The target is the putative HNH nuclease YajD from Clostridium beijerinckii.

Target sequence: MKDTVLLLCRKWVVSIIAIYRKCSICGKKVEQYKKCECEITTRRDSYKEYKKHRQDKDRQRLYSSKTWIRLRDVMYRKFMALCIVCLLKDNKIVNATTVHHVIPTEDDDSRWLDESNLCCVCSRCHQLIHNQYESKNKKEIQNILFGLIKKFEKEYG

Starting minibinder: QPTPEMYKRNFKLYERMLALIAEAEAKGDDRSDEEAKTLKGYKESAKAAREYLARFKAELIERAKNQ

Backbone model:
């Protein structure tokens, strides 16, 4: 039946046409047999959380593998253990603490061992990059990082 | 493909690392734990740069032999 009766119940008035219950999440009154918007979102969020947890476990296995550790060490040597952002943007010598995937494995797992997708960054730059990845600037930052990788290769080998 | 210009740039970068190491070592006992960690990092970078320079030099010499 239509939602018009429920819209009239914004003050939580019980209607004789419909039986209501309280949503266990937000407390809003909803029809007995319908799902609250929060319940639909929570089920989606629970499924997303399950997938995220599984992806996190898979990522942990990948990052502790001998293959990754060898590649990480190769990349540290390639970039001379330096943050390439500090070196090429600020002309500063700052040690790298992280080998960063420009395209994250959760976005494209086929590139997780791709050397052209890896660069070395310090903790500060890694945090700044992470913040930008959660913003509208993600693609712009990724393009900049790819440019820095190519610039490093051109200038230093 | 290593080039003499790349070798020069790497050598200059290595010299900068050595200068930073020398400055940090001059502090001696005044060095904080944070500064000690930074000095260790400079030494790791300098080691990597030294290995890089050795490989570049070897590759340039080998190319000259095989021309």
């Amino acid at each position: 039946m239509k939602d018009t009766v429920l819209l009239l119940c914004r003050k939580w008035v019980v209607s004789i046409i419909a039986i209501y219950r309280k949503c266990s999440i937000c407390g809003k009154k909803v029809e007995q047999y319908k799902k609250c918007e929060c319940e639909i979102t929570t089920r989606r969020d629970s499924y997303k959380e399950y997938k995220k947890h599984r992806q996190d476990k898979d990522r942990q296995r990948l990052y502790s593998s001998k293959t990754w550790i060898r590649l990480r060490d190769v990349m540290y040597r390639k970039f001379m253990a330096l943050c390439i952002v500090c070196l090429l943007k600020d002309n500063k010598i700052v040690n790298a603490t992280t080998v960063h995937h420009v395209i994250p494995t959760e976005d494209d797992d086929s590139r997780w061992l791709d050397e052209s997708n890896l660069c070395c960054v310090c903790s500060r730059c890694h945090q700044l990059i992470h913040n930008q990845y959660e913003s509208k600037n993600k693609k712009e930052i990724q393009n900049i990082l790819f440019g820095l990788i190519k610039k490093f290769e051109k200038e230093y080998g | 493909q290593p080039t003499p210009e790349m070798y020069k740039r790497n050598f200059k970068l290595y010299e900068r690392m050595l200068a930073l190491i020398a400055e940090a070592e001059a502090k001696g006992d005044d060095r904080s734990d944070e500064e000690a960690k930074t000095l260790k990092g400079y030494k790791e970078s300098a080691k990597a740069a030294r290995e890089y320079l050795a490989r570049f030099k070897a590759e340039l010499i080998e190319r000259a032999k095989n021309q």

All structures and binding effects described here are computed predictions; none has been measured.

## Round 1

Is the binder variant M6R/M17V/Y42S better, worse or the same as the starting design, our first reference?

Prediction: Far worse. Position 6 loses target K154, and V17 trades target L82 for M80 and I93. Small S42 gives up the tyrosine's packing on target I93 and its backbone hydrogen bond to N95. The binder shifts, breaking hydrogen bonds to target E155 and Y156. No single substitution can be blamed.

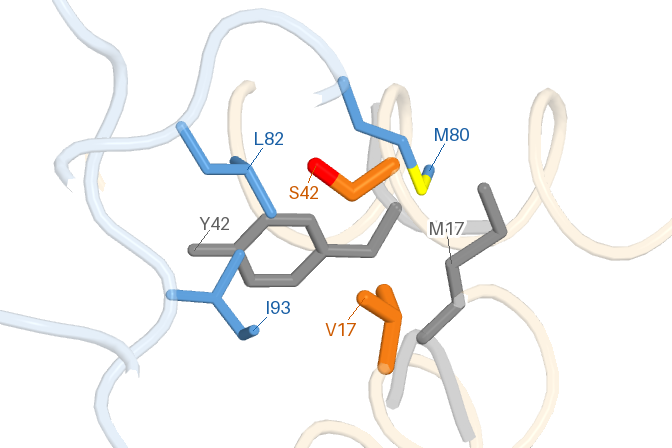
M17V/Y42S near target M80, L82 and I93, with the old binder overlaid on the new pose (old side chains gray, new orange, target blue). These views use one predicted model apiece and draw its polar contacts as dashes; the discussion ignores those that don't recur across predictions.

## Round 2

Does N10H/L13R/M17L leave the target bound more firmly than the reference does?

Prediction: No, much less firmly. The variant has no reliable placement. In the reference, binder L13 nestles among target M80, L82, L87, I93 and Y156. Burying a charged arginine there is probably costly, though the other substitutions may contribute.

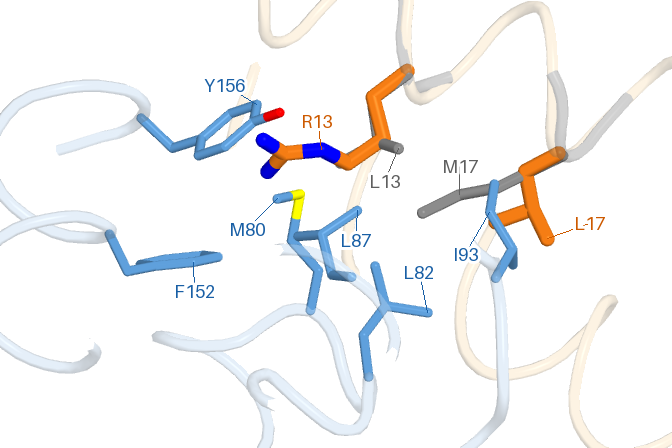
L13R/M17L overlaid on the earlier pose, near target M80, L82, L87, I93 and Y156.

## Round 3

What would you expect K43R to do to binding strength?

Prediction: Probably nothing. Neither side chain at this helix 2 position steadily touches the target. Hydrogen bonds to target N95 and G157 disappear elsewhere without evident cost.

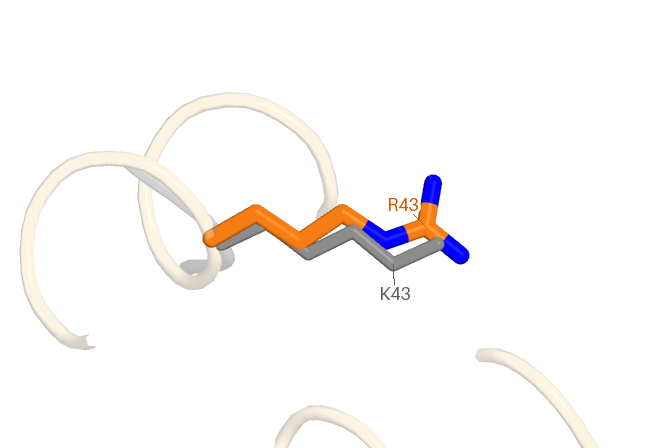
K43R, with no target residue close enough to draw.

## Round 4

If we make M17Y, do we lose affinity?

Prediction: Yes, affinity falls sharply. Binder M17, in helix 1, rests against target L82, whereas the variant finds no dependable pose. A bulky, rigid ring may not fit where flexible methionine does.

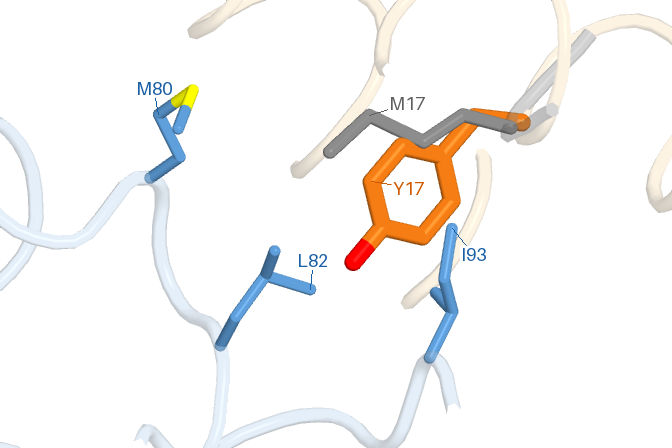
M17Y overlaid on the earlier pose, near target M80, L82 and I93.

## Round 5

Does A48I bind better, worse or the same as the reference?

Prediction: Better. In helix 2, alanine reaches only target M80, while isoleucine also reaches R77. The added nonpolar packing plausibly outweighs the hydrogen bonds lost to target A81 and N95. Binder M6 also gains contact with target G157, and binder Y52 bonds to the target's R77 backbone. This variant becomes the reference.

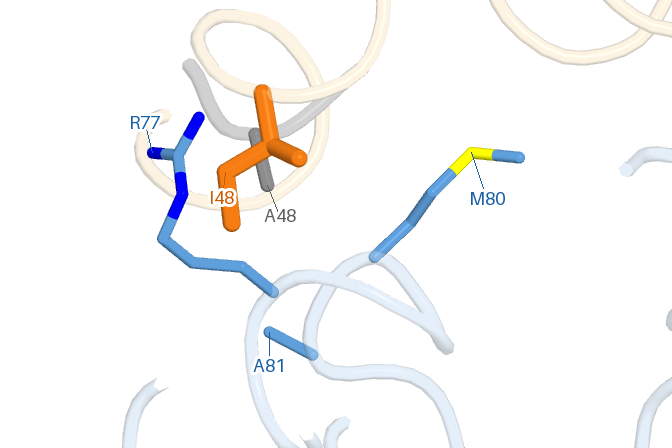
A48I beside target R77, M80 and A81.

## Round 6

Is the target held more firmly after P2V/A24L/Y52K?

Prediction: Yes, more firmly. Binder Y52 lies against target R77 and K78, whereas K52 hydrogen-bonds to the backbone of target Y156 and G157. Lysine's positive charge may suit this end of the chain. Binder Y42 also gains a hydrogen bond to target I93. Positions 2 and 24 make no steady contact, but the credit cannot be divided. All three substitutions enter the reference.

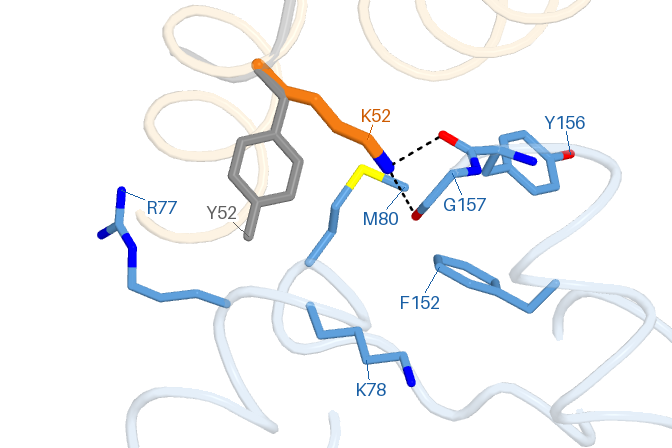
Y52K among target R77, K78, Y156 and G157.

## Round 7

What, if anything, should M6K do to binding strength?

Prediction: Probably nothing. Lysine at this helix 1 position keeps methionine's packing on target Y156. Binder positions 6 and 52 lose contacts with target G157, which appear dispensable.

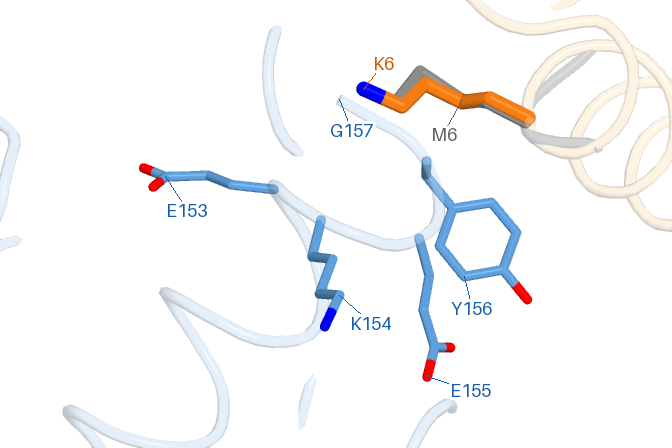
M6K near target E155, Y156 and G157.

## Round 8

Does M6L/N10T/A49D cost us affinity?

Prediction: Yes, a great deal. The binder sits differently, and none of the three new residues holds a steady contact. Positions 6 and 10 both lose target Y156. Binder A49 grazes nonpolar target M80, so a charge there may be unwelcome, although A49D is not tested alone.

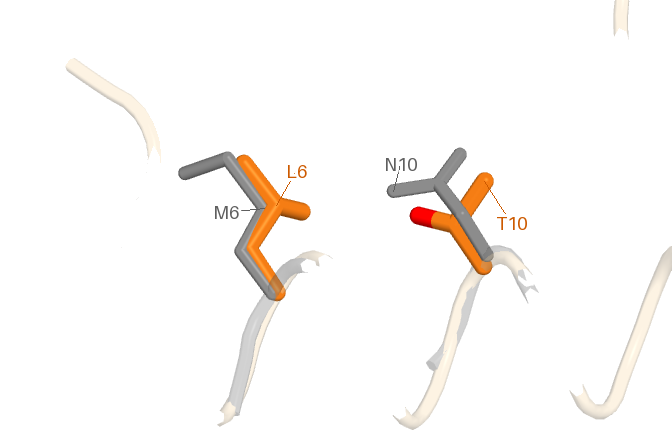
M6L/N10T, with the old binder overlaid on the new pose and no target residue close enough to draw.

## Round 9

Is N10L better, worse or the same for binding?

Prediction: About the same. In helix 1, leucine cannot make asparagine's hydrogen bond to the target's Y156 backbone, but it still packs there and adds M80. Binder L13 meanwhile loses target M80 and L82, so gains and losses may cancel. N10 stays.

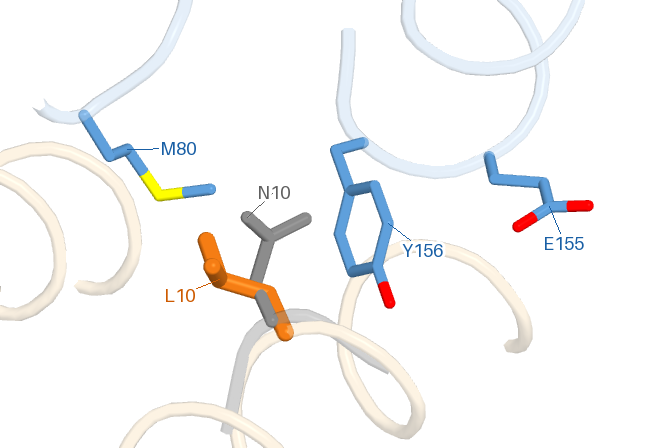
N10L beside target M80, E155 and Y156.

## Round 10

Would M17I/I48F/K52R grip the target more firmly?

Prediction: No, about as firmly. Position 17 moves from target L82 to I93, F48 adds target Y76 and A81, and R52 adds target M80 and a hydrogen bond to the K78 backbone. The extra contacts bring no net gain, and the reference stands.

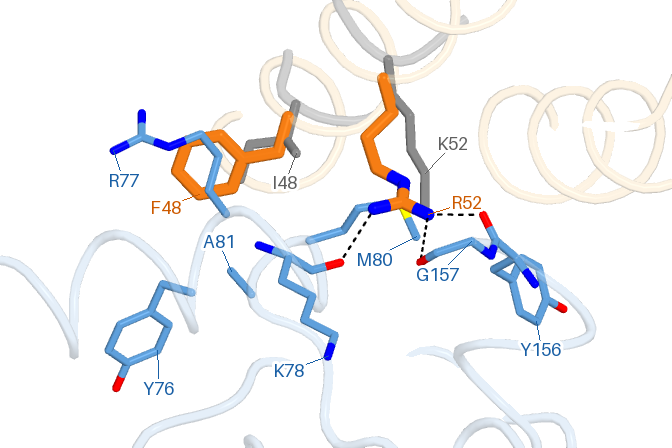
I48F/K52R among target Y76, R77, K78, M80 and Y156.

## Round 11

How would you expect R9A to affect binding strength?

Prediction: Probably very little. Alanine in helix 1 loses arginine's hydrogen bond and packing with target E155 but still touches Y156. The E155 contacts seem to contribute little.

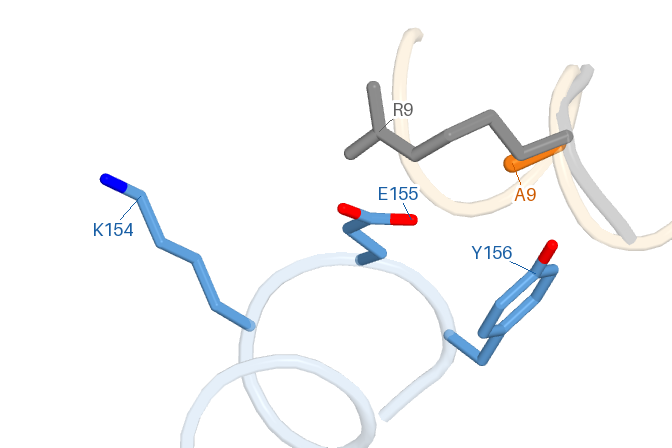
R9A near target K154, E155 and Y156.

## Round 12

If we make R16M, does affinity drop?

Prediction: No, affinity is kept. This helix 1 position loses its hydrogen bonds to target N91 while staying against I93. Methionine probably stands in for arginine's nonpolar stem.

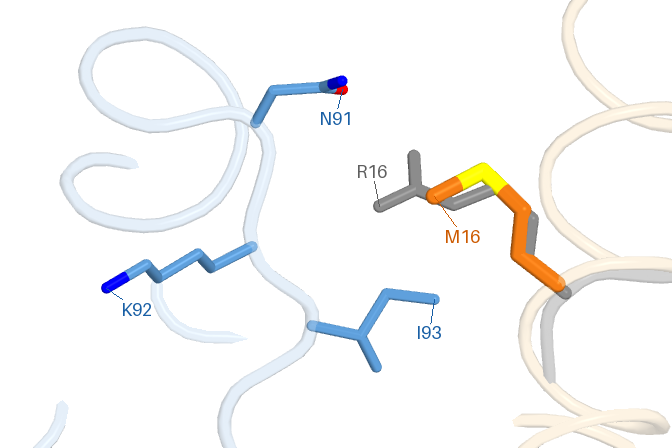
R16M beside target N91, K92 and I93.

## Round 13

Is R9L a better binder than the reference, a worse one or the same?

Prediction: About the same. Leucine preserves the packing on target E155 and Y156 without arginine's hydrogen bond, again suggesting that the bond is optional.

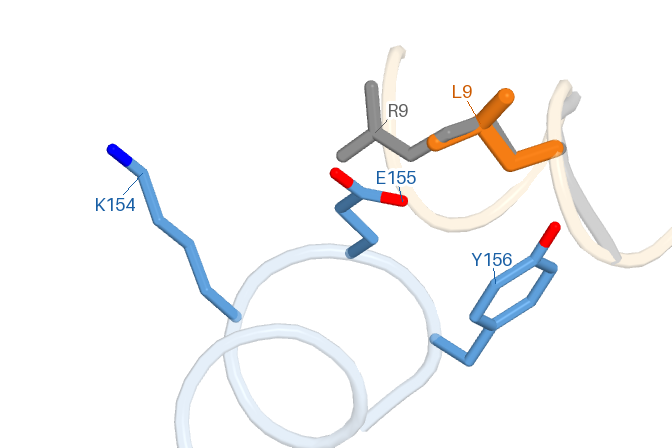
R9L near target K154, E155 and Y156.

## Round 14

Does R63Q leave the target more firmly bound?

Prediction: No, about as firmly. Neither residue, late in helix 2, makes a lasting contact with the target.

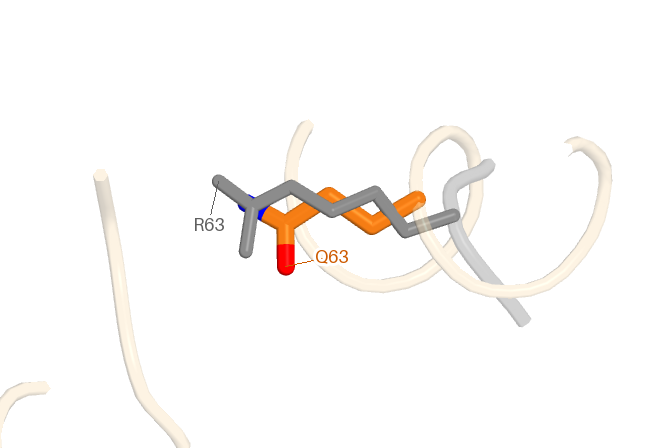
R63Q, with no target residue close enough to draw.

## Round 15

What should R9K do to the strength of binding?

Prediction: Probably nothing. A salt bridge with target E155 replaces the hydrogen bond to its backbone, and packing is retained. Competition from water may limit the value of this charge pair.

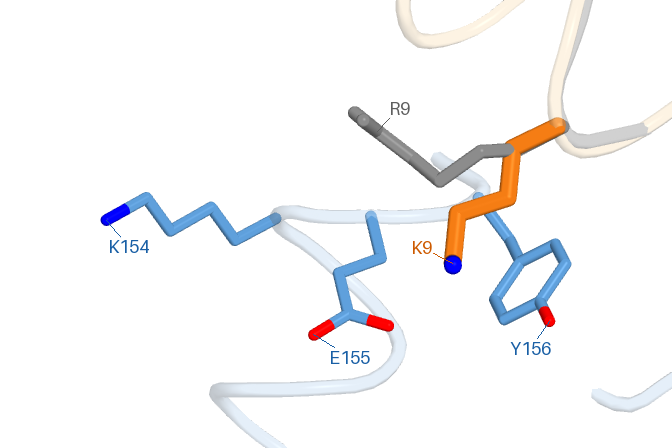
R9K near target K154, E155 and Y156.

## Round 16

Do we lose affinity with K52V?

Prediction: No, affinity is kept. Valine drops the hydrogen bonds to target Y156 and G157 and forms no steady contact in their place. Those bonds alone therefore seem unlikely to explain round 6.

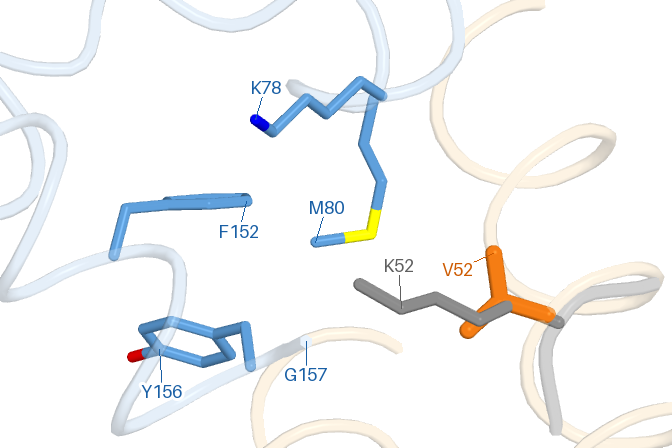
K52V near target K78, M80, Y156 and G157.

## Round 17

Does F56Y make binding better, worse or the same?

Prediction: About the same. Phenylalanine in helix 2 only brushes target Y156 and G157. Tyrosine bonds to that Y156 backbone, but binder K52 loses its bond to target G157, perhaps an even trade. The reference remains the round 6 design.

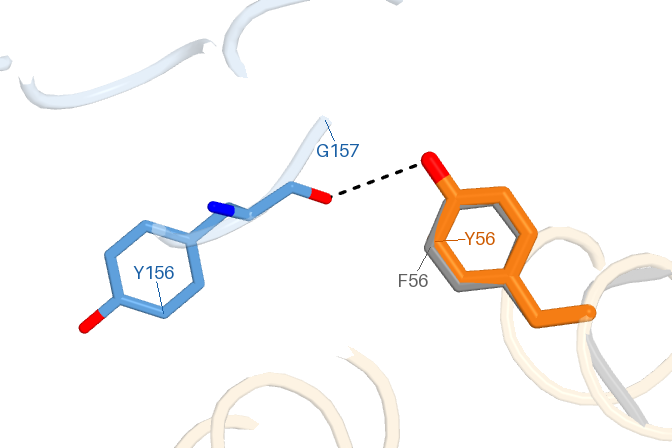
F56Y beside target Y156 and G157.

## Round 18

Does V2P/I48A/K52Y hold the target more firmly than the reference?

Prediction: No, far less firmly. Of the adopted substitutions only A24L remains, and it appears insufficient alone. Position 48 loses target R77, positions 6 and 52 lose target Y156, and binder Y42 loses its hydrogen bond to target I93. This agrees with round 5, though the three reversions cannot be separated.

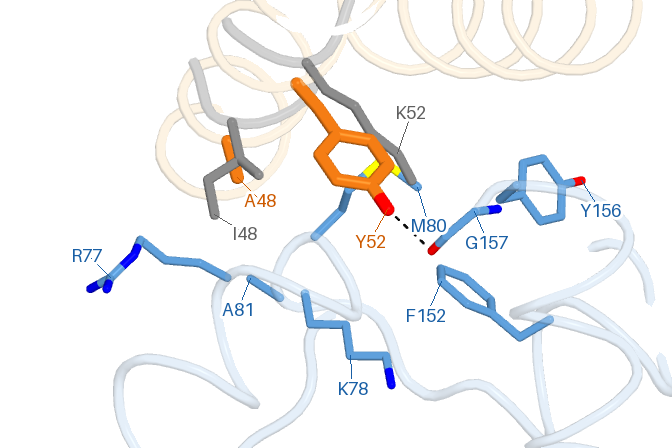
I48A/K52Y near target R77, M80, Y156 and G157.

## Round 19

What would you expect M6F/L13R/F56Y to do to binding strength?

Prediction: Probably weaken it greatly. No convincing bound arrangement emerges. F56Y is tolerated alone, which points toward the other two substitutions. L13R, shared with round 2, is the likelier cause because it puts a charge into the target's nonpolar patch, but M6F is not ruled out.

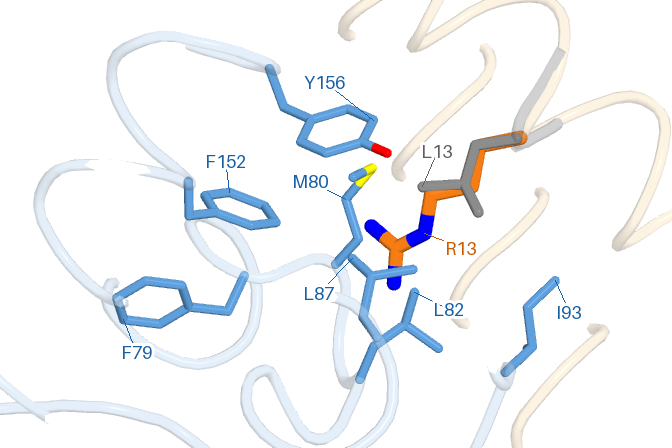
L13R overlaid on the earlier pose, among target M80, L82, L87, I93 and Y156.

## What the target wants

The best design is that of round 6, carrying P2V/A24L/A48I/Y52K. It is predicted to bind far better than the start, with a confidently modelled interface.

Final sequence: QVTPEMYKRNFKLYERMLALIAELEAKGDDRSDEEAKTLKGYKESAKIAREKLARFKAELIERAKNQ

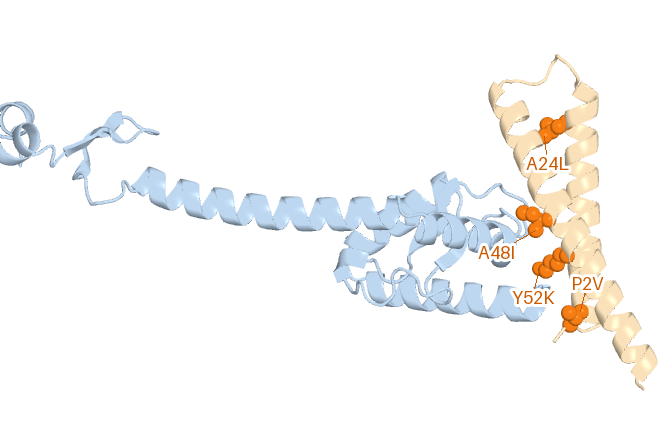
The final complex, with the target pale blue, the binder pale orange and side chains that differ from the start as orange spheres.

The predictions favor nonpolar side chains over the target patch formed by M80, L82, L87, I93 and Y156. Binder L13 spans this patch, supported by M17, L20 and Y42. At binder position 48, they favor a hydrophobic residue large enough to reach target R77 as well as M80; A48I is the only substitution that helps when tested alone.

The surrounding polar contacts look more negotiable. Binder position 9 accepts alanine, leucine or lysine, 10 accepts leucine, 16 methionine and 52 valine, each with little change in predicted affinity. A new salt bridge at 9 or hydrogen bond at 56 brings no gain.

The predictions disfavor tyrosine at binder position 17. Less certainly, because these substitutions come only in combinations, they argue against arginine at 13, aspartate at 49 and shrinking Y42 to serine.